# Side-chain swaps in a minibinder against Plasmodium Mediator subunit 31

The target, from Plasmodium Mediator of RNA polymerase II transcription subunit 31: MENKTTDEINEEENKKLLILHKNFKESSFENRLRFECELEFVQSLSNIEYIKYLYENKYFDDKKFLNYLKYLNYWRSKPYIFYIHFPICLYVLEILNDNKVHEYFRNSTSFNNFIYYLKLHWLYFSYQT

The starting binder: MKFTREEIREEVEKALPLYFRGDPMGFFDFLLSFLAKIGDDEEQDDLFKEVLEEAFEEELKRR

Computed backbone of the complex, before any changes:
């Protein structure tokens, strides 16, 4: 007869889903924490006000931050893409990793034009095909 | 630079398919390039955005 509860089955599935293919020197707990933090951060890129915050605080001038965004590109591929609930965040991630991004952020006018585009994209994203 | 409504509409109509056929980066490049030509001209900026949004809405009615 059945020996597992629904909670036990979900725990096993969660453990399989939390396995990352990365060469990090970390414990299983640290790996899960990193996975959850990175996922939360990547999805926060869907928030235009958060993008404004990052710009105003000079995060896009920080080479370490830009390298971090480059590292996060793995969320655009299987199996990590399956965890994304807000697909527009991956589009934003692609733009932020474009070599032309420094041109978009050169001055407030260029940045405001970029923000205008993100707003348009939010309005019309579902009509793409 | 100064553009007429008709000149803006022509360029927007050429670029709009990039967005709907799955090249949003190409459309993004068009948008930023055109706004850069307009520069600080608020009247031109408002006209461009009005024409662009009209074109988007008309395309949505056709779909």
């Amino acid at each position: 007869m059945e020996n597992k509860t629904t909670d036990e089955i979900n725990e096993e599935e969660n453990k399989k889903l939390l396995i990352l293919h990365k060469n990090f020197k970390e414990s299983s707990f640290e790996n899960r924490l990193r996975f959850e933090c990175e996922l939360e951060f990547v999805q926060s890129l869907s928030n235009i006000e958060y993008i404004k915050y990052l710009y105003e605080n000079k995060y896009f001038d920080d080479k370490k931050f830009l390298n971090y965004l480059k590292y996060l590109n793995y969320w655009r591929s299987k199996p990590y893409i399956f965890y994304i609930h807000f697909p527009i965040c991956l589009y934003v991630l692609e733009i932020l990793n474009d070599n032309k991004v420094h041109e978009y952020f050169r001055n407030s006018t260029s940045f405001n034009n970029f923000i205008y585009y993100l707003k348009l994209h939010w309005l019309y994203f579902s009509y793409q095909t | 630079m100064k553009f007429t409504r008709e000149e803006i509409r022509e360029e927007v109509e050429k670029a709009l398919p990039l967005y709907f056929r799955g090249d949003p980066m190409g459309f993004f490049d068009f948008l930023l390039s055109f706004l850069a030509k307009i520069g600080d001209d608020e009247e031109q900026d408002d006209l461009f955005k009005e024409v662009l949004e009209e074109a988007f809405e008309e395309e949505l009615k056709r779909r």

The site is a mostly helical, tyrosine-rich surface running from target Tyr91 to Thr129. The binder has 63 residues, so any higher number belongs to the target. Binder helix 1 meets the end of the target chain, helix 2 lies across Ile95, Phe114 and Tyr117, and helix 3 runs past Tyr116 and Tyr124.

Nothing here is measured; every structure and effect is predicted. Each variant makes one swap in the parent sequence, the best design so far, and is compared with it.

## Phenylalanine 20 to methionine

If you swap phenylalanine 20 to methionine, predicted binding goes down. The original ring rests against target Tyr127, and a flexible chain may replace that flat surface poorly. The variant cannot be placed reliably, so its contacts are unknown. The parent sequence stays.

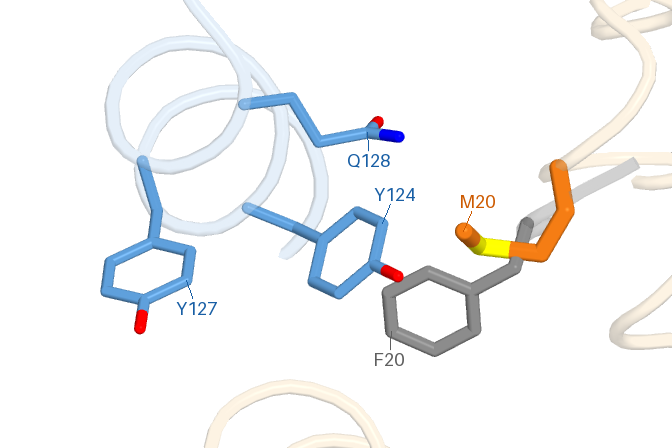
Phenylalanine 20 (gray) to methionine (orange), with target Tyr124, Tyr127 and Gln128 in blue. Dashes in these pictures mark polar contacts in a single prediction; a bond that most other predictions lack is treated as absent in the text.

## Tyrosine 19 to leucine

Predicted affinity for the tyrosine 19 to leucine variant goes down sharply. Tyr19 lies against target His121, Tyr124 and Gln128 and hydrogen-bonds to His121 and the Phe125 backbone. Leucine has neither ring nor hydroxyl, a plausible cause, though no dependable model of the complex confirms it. Tyrosine stays.

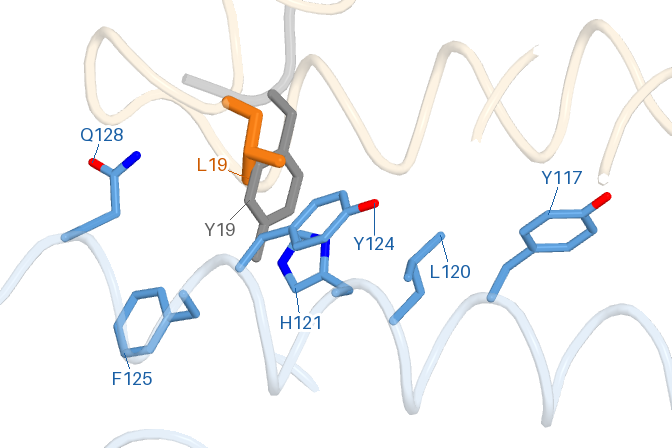
Tyrosine 19 to leucine, near target His121, Tyr124 and Phe125.

## Tyrosine 19 to arginine

Swapping tyrosine 19 to arginine leaves predicted affinity greatly diminished versus the parent sequence. Arginine can donate hydrogen bonds, but its charged, flexible chain probably cannot reproduce the ring's fit against target His121 and Tyr124. Its placement is uncertain, and the swap is dropped.

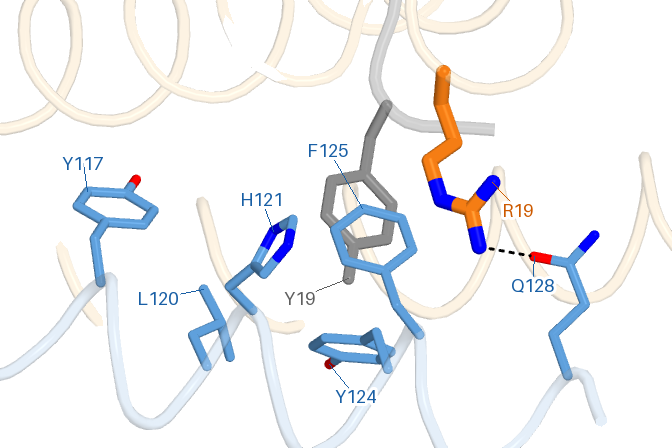
Tyrosine 19 to arginine, near target His121, Tyr124 and Gln128.

## Lysine 49 to valine

Lysine 49 to valine is expected to render the binder far less potent. Lysine's long chain reaches from helix 3 to target Tyr116. Valine is short and its branching suits helices poorly; either could matter, but the variant yields no trustworthy bound structure. Lysine is kept.

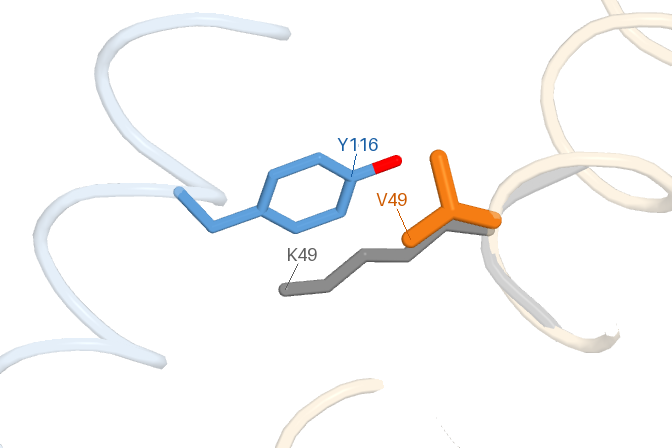
Lysine 49 to valine beside target Tyr116, with the variant overlaid on the parent's pose.

## Phenylalanine 28 to tryptophan

The phenylalanine 28 to tryptophan variant's computed affinity sinks below that of the parent sequence. Phe28 nestles among target Ile95, Tyr104, Phe114 and Tyr117. Tryptophan may be too bulky for this space, although how the variant docks is unresolved. Phenylalanine remains.

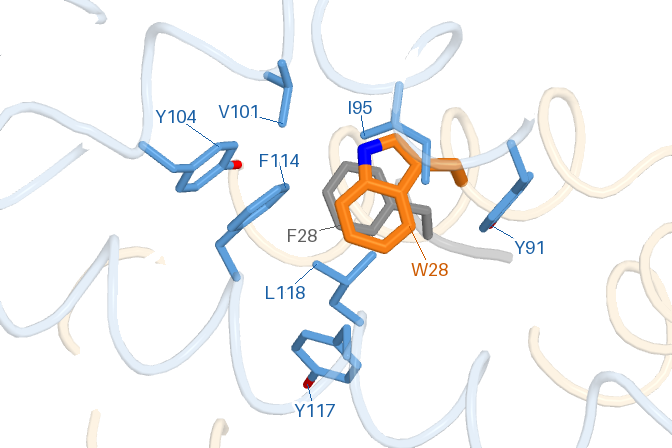
Phenylalanine 28 to tryptophan, among target Ile95, Tyr104, Phe114 and Tyr117.

## Leucine 32 to methionine

As a result of swapping leucine 32 to methionine, predicted affinity increases greatly. From helix 2, leucine touches target Tyr104 and Asn113. Methionine keeps both and also reaches Phe114, suggesting that a longer, unbranched chain fits further into this aromatic patch. This variant becomes the parent sequence.

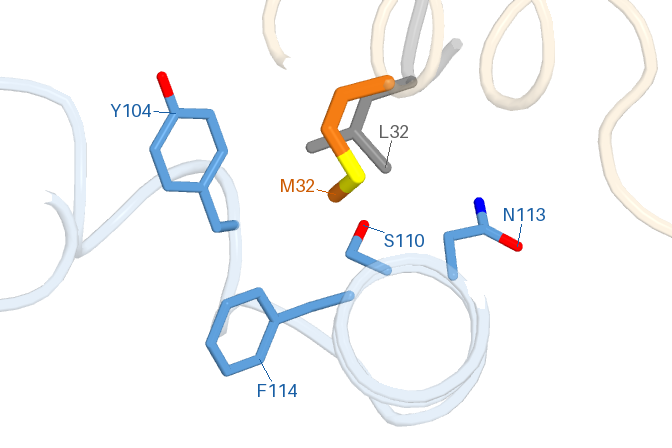
Leucine 32 to methionine, with target Tyr104, Asn113 and Phe114.

## Leucine 31 to phenylalanine

If you swap leucine 31 to phenylalanine, modelled binding goes up. The ring retains leucine's contacts with target Tyr116 and Tyr117 and adds Asn113, which also gains a hydrogen bond from binder Lys49.

These gains appear to outweigh losses elsewhere: binder Phe27 leaves target Leu120, and binder Asp29 and Asp40 lose hydrogen bonds to Tyr104 and Thr109, respectively. Phe31 joins Met32 in the parent sequence.

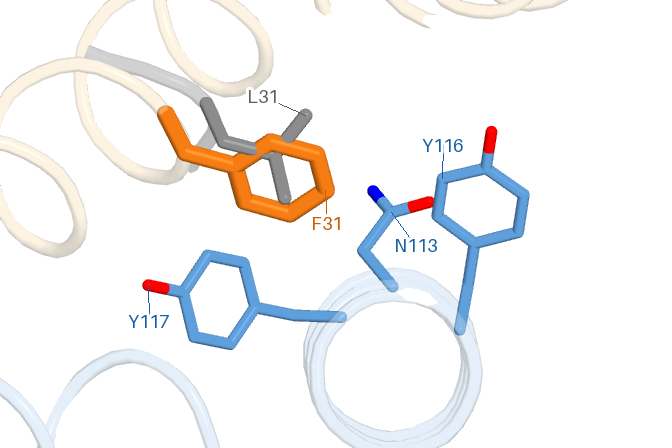
Leucine 31 to phenylalanine, with target Asn113, Tyr116 and Tyr117.

## Phenylalanine 31 to methionine

Predicted affinity for the phenylalanine 31 to methionine variant goes down. Methionine still meets target Tyr116 and Tyr117 but misses Asn113, perhaps for lack of a broad ring. Binder Asp40 regains its hydrogen bond to Thr109, while those from Lys49 to Asn113 and from Arg63 to the Tyr127 backbone disappear. Phe31 stays.

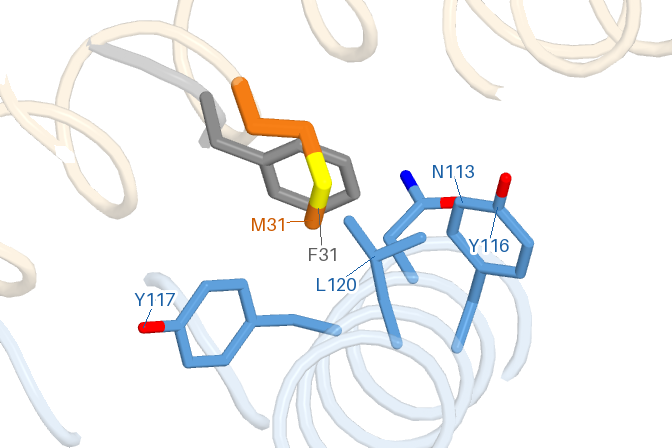
Phenylalanine 31 to methionine, beside target Asn113, Tyr116 and Tyr117.

## Phenylalanine 28 to leucine

With phenylalanine 28 to leucine, computed affinity is diminished versus the parent sequence. Leucine keeps target Ile95, Phe114 and Tyr117 and trades Val101, which the ring touches in this parent, for Tyr104. Since tryptophan also fares worse, phenylalanine's size and shape seem to suit this space, and it is retained.

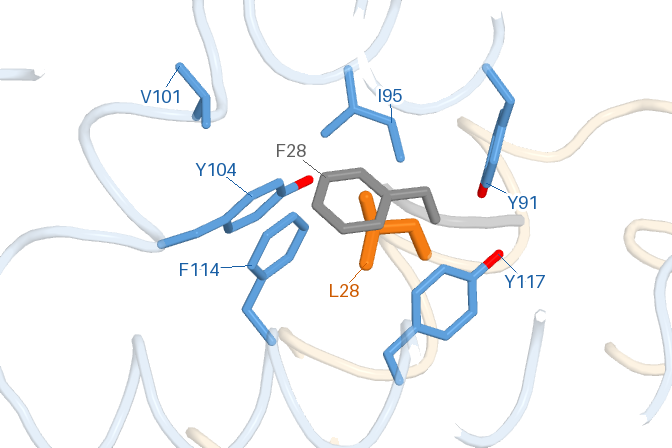
Phenylalanine 28 to leucine, among target Ile95, Val101, Tyr104, Phe114 and Tyr117.

## Tyrosine 19 to phenylalanine

Tyrosine 19 to phenylalanine is predicted to render the binder less potent. The ring keeps its packing partners, but removing the hydroxyl breaks the hydrogen bonds to target His121 and the Phe125 backbone. Binder Phe20 also loses its backbone bonds to Thr129. The steeper falls with leucine and arginine, though in an earlier parent, suggest that ring and hydroxyl both contribute. Tyr19 remains.

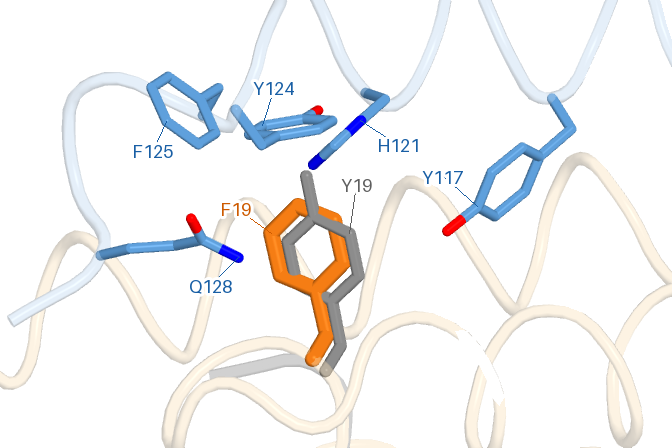
Tyrosine 19 to phenylalanine, with target His121, Tyr124, Phe125 and Gln128.

## Phenylalanine 27 to tryptophan

The phenylalanine 27 to tryptophan variant's predicted affinity sinks far below that of the parent sequence. Both rings touch target Tyr117, so the direct contact does not explain the fall. Binder Met25, Phe31 and Arg63 lose contact with Tyr91, Asn113 and Tyr127, respectively, hinting that the extra bulk shifts the interface. The swap is discarded.

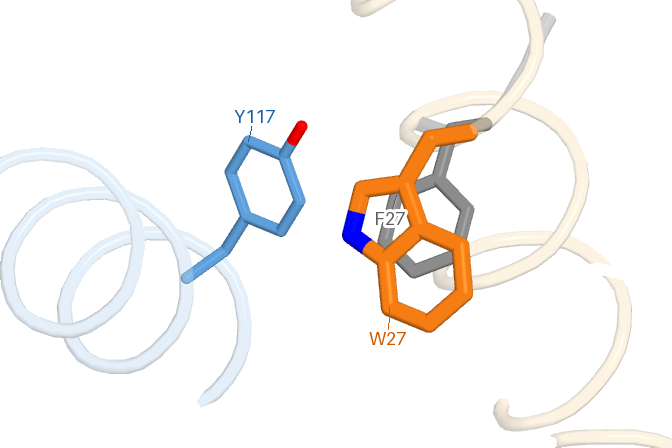
Phenylalanine 27 to tryptophan, beside target Tyr117.

## Phenylalanine 31 to isoleucine

As a result of swapping phenylalanine 31 to isoleucine, modelled affinity decreases steeply. Isoleucine reaches only target Tyr117, giving up Asn113 and Tyr116, and the binder's Lys49 and Arg63 hydrogen bonds go too. Methionine keeps Tyr116 and suffers less, so coverage of this patch probably matters. The parent sequence is unchanged.

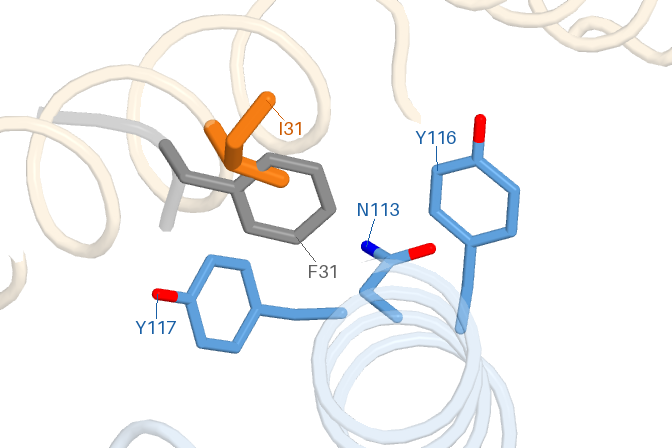
Phenylalanine 31 to isoleucine, with target Asn113, Tyr116 and Tyr117.

## Methionine 32 to isoleucine

If you swap methionine 32 to isoleucine, predicted binding goes down. Contact with target Tyr104 survives, but Asn113 and Phe114 are lost. Isoleucine and leucine are both hydrophobic yet both miss Phe114, which points to reach as methionine's advantage. Met32 is kept.

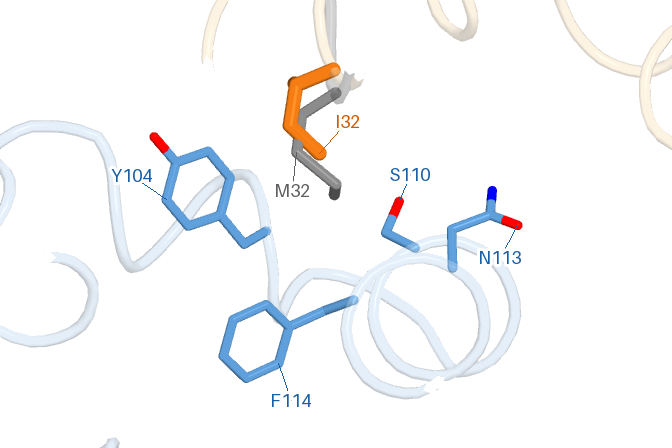
Methionine 32 to isoleucine, near target Tyr104, Asn113 and Phe114.

## Methionine 25 to leucine

Predicted affinity for the methionine 25 to leucine variant goes down. Early in helix 2, methionine spans target Tyr91, Glu94, Ile95 and Asp98. Leucine misses Tyr91, and binder Met32 slips from Phe114. The longer chain seems to follow this surface better, and it stays.

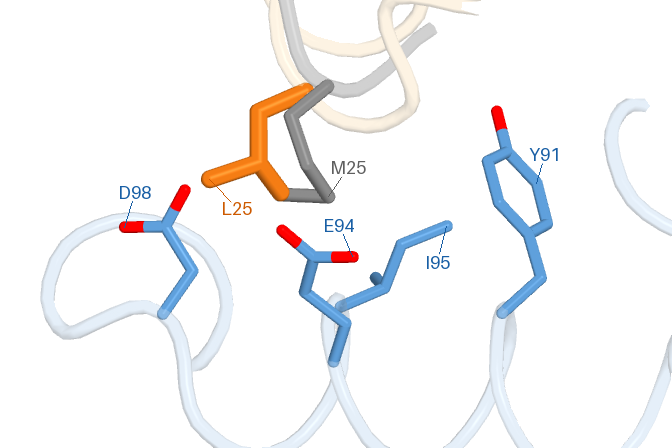
Methionine 25 to leucine, with target Tyr91, Glu94, Ile95 and Asp98.

## Phenylalanine 20 to serine

Phenylalanine 20 to serine leaves computed affinity greatly diminished. Phe20 leans on target Tyr127 while its backbone hydrogen-bonds to Thr129; serine makes no lasting contact. Neighboring binder Tyr19 also loses its bond to Phe125 and its packing against Gln128. The ring probably steadies this whole stretch, and it is retained.

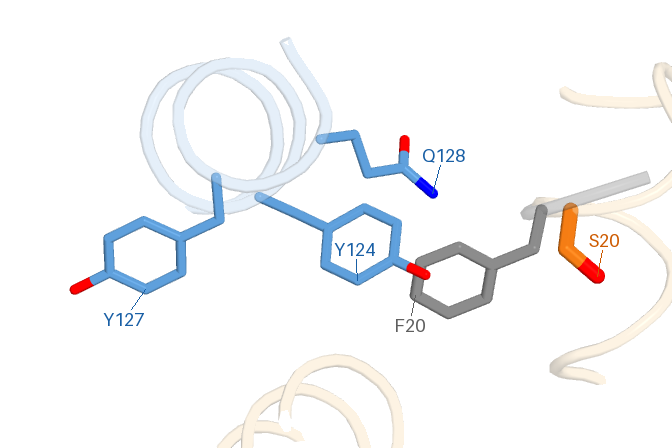
Phenylalanine 20 to serine, near target Tyr124, Tyr127 and Gln128.

## Phenylalanine 56 to leucine

The phenylalanine 56 to leucine variant's expected affinity sinks below that of the parent sequence. On helix 3, phenylalanine bridges target Leu120 and Tyr124, whereas leucine meets only Leu120. Binder Tyr19 also loses its contacts with Phe125 and Gln128, so the ring may help seat helix 1. Phe56 stays.

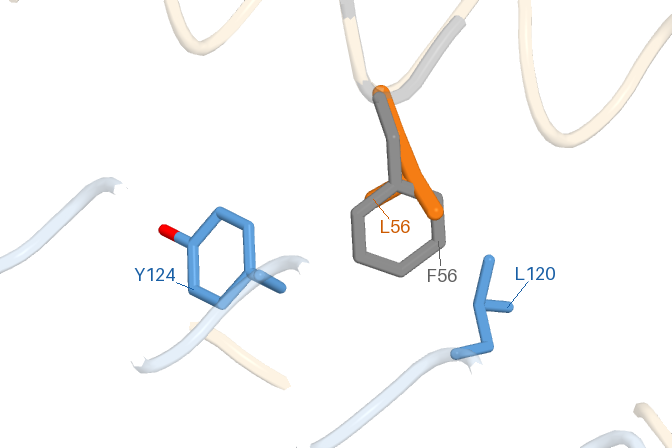
Phenylalanine 56 to leucine, beside target Leu120 and Tyr124.

## The resulting design

The best design carries leucine 31 to phenylalanine and leucine 32 to methionine. It is predicted to bind far better than the starting binder, and its interface is modelled with confidence.

Its sequence: MKFTREEIREEVEKALPLYFRGDPMGFFDFFMSFLAKIGDDEEQDDLFKEVLEEAFEEELKRR

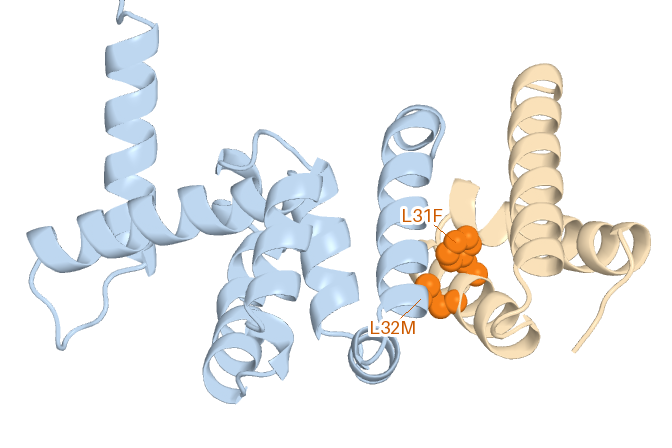
The whole complex, with the target pale blue, the binder pale orange and the changed side chains, Phe31 and Met32, as orange spheres.

## What this target wants from a binder

The predictions favor aromatic rings and long hydrophobic chains that each span several target residues. On binder helix 2, that means phenylalanine at 31 across target Asn113, Tyr116 and Tyr117, methionine at 32 reaching Phe114, and methionine at 25 reaching Tyr91. Positions 27 and 28 do best with phenylalanine among the residues tried.

Toward the end of the target chain, the models favor tyrosine at binder position 19, with its hydroxyl bonded to His121 and the Phe125 backbone. Phenylalanines at 20 and 56 appear to support it by resting on Tyr127 and Tyr124. Earlier in helix 3, lysine at 49 is preferred to valine beside target Asn113 and Tyr116.

The predictions argue against shorter or branched replacements at these positions, against giving up the rings or the Tyr19 hydroxyl, and against enlarging 27 or 28 to tryptophan. Hydrophobicity alone seems insufficient: each side chain also needs the length and shape to fit its patch.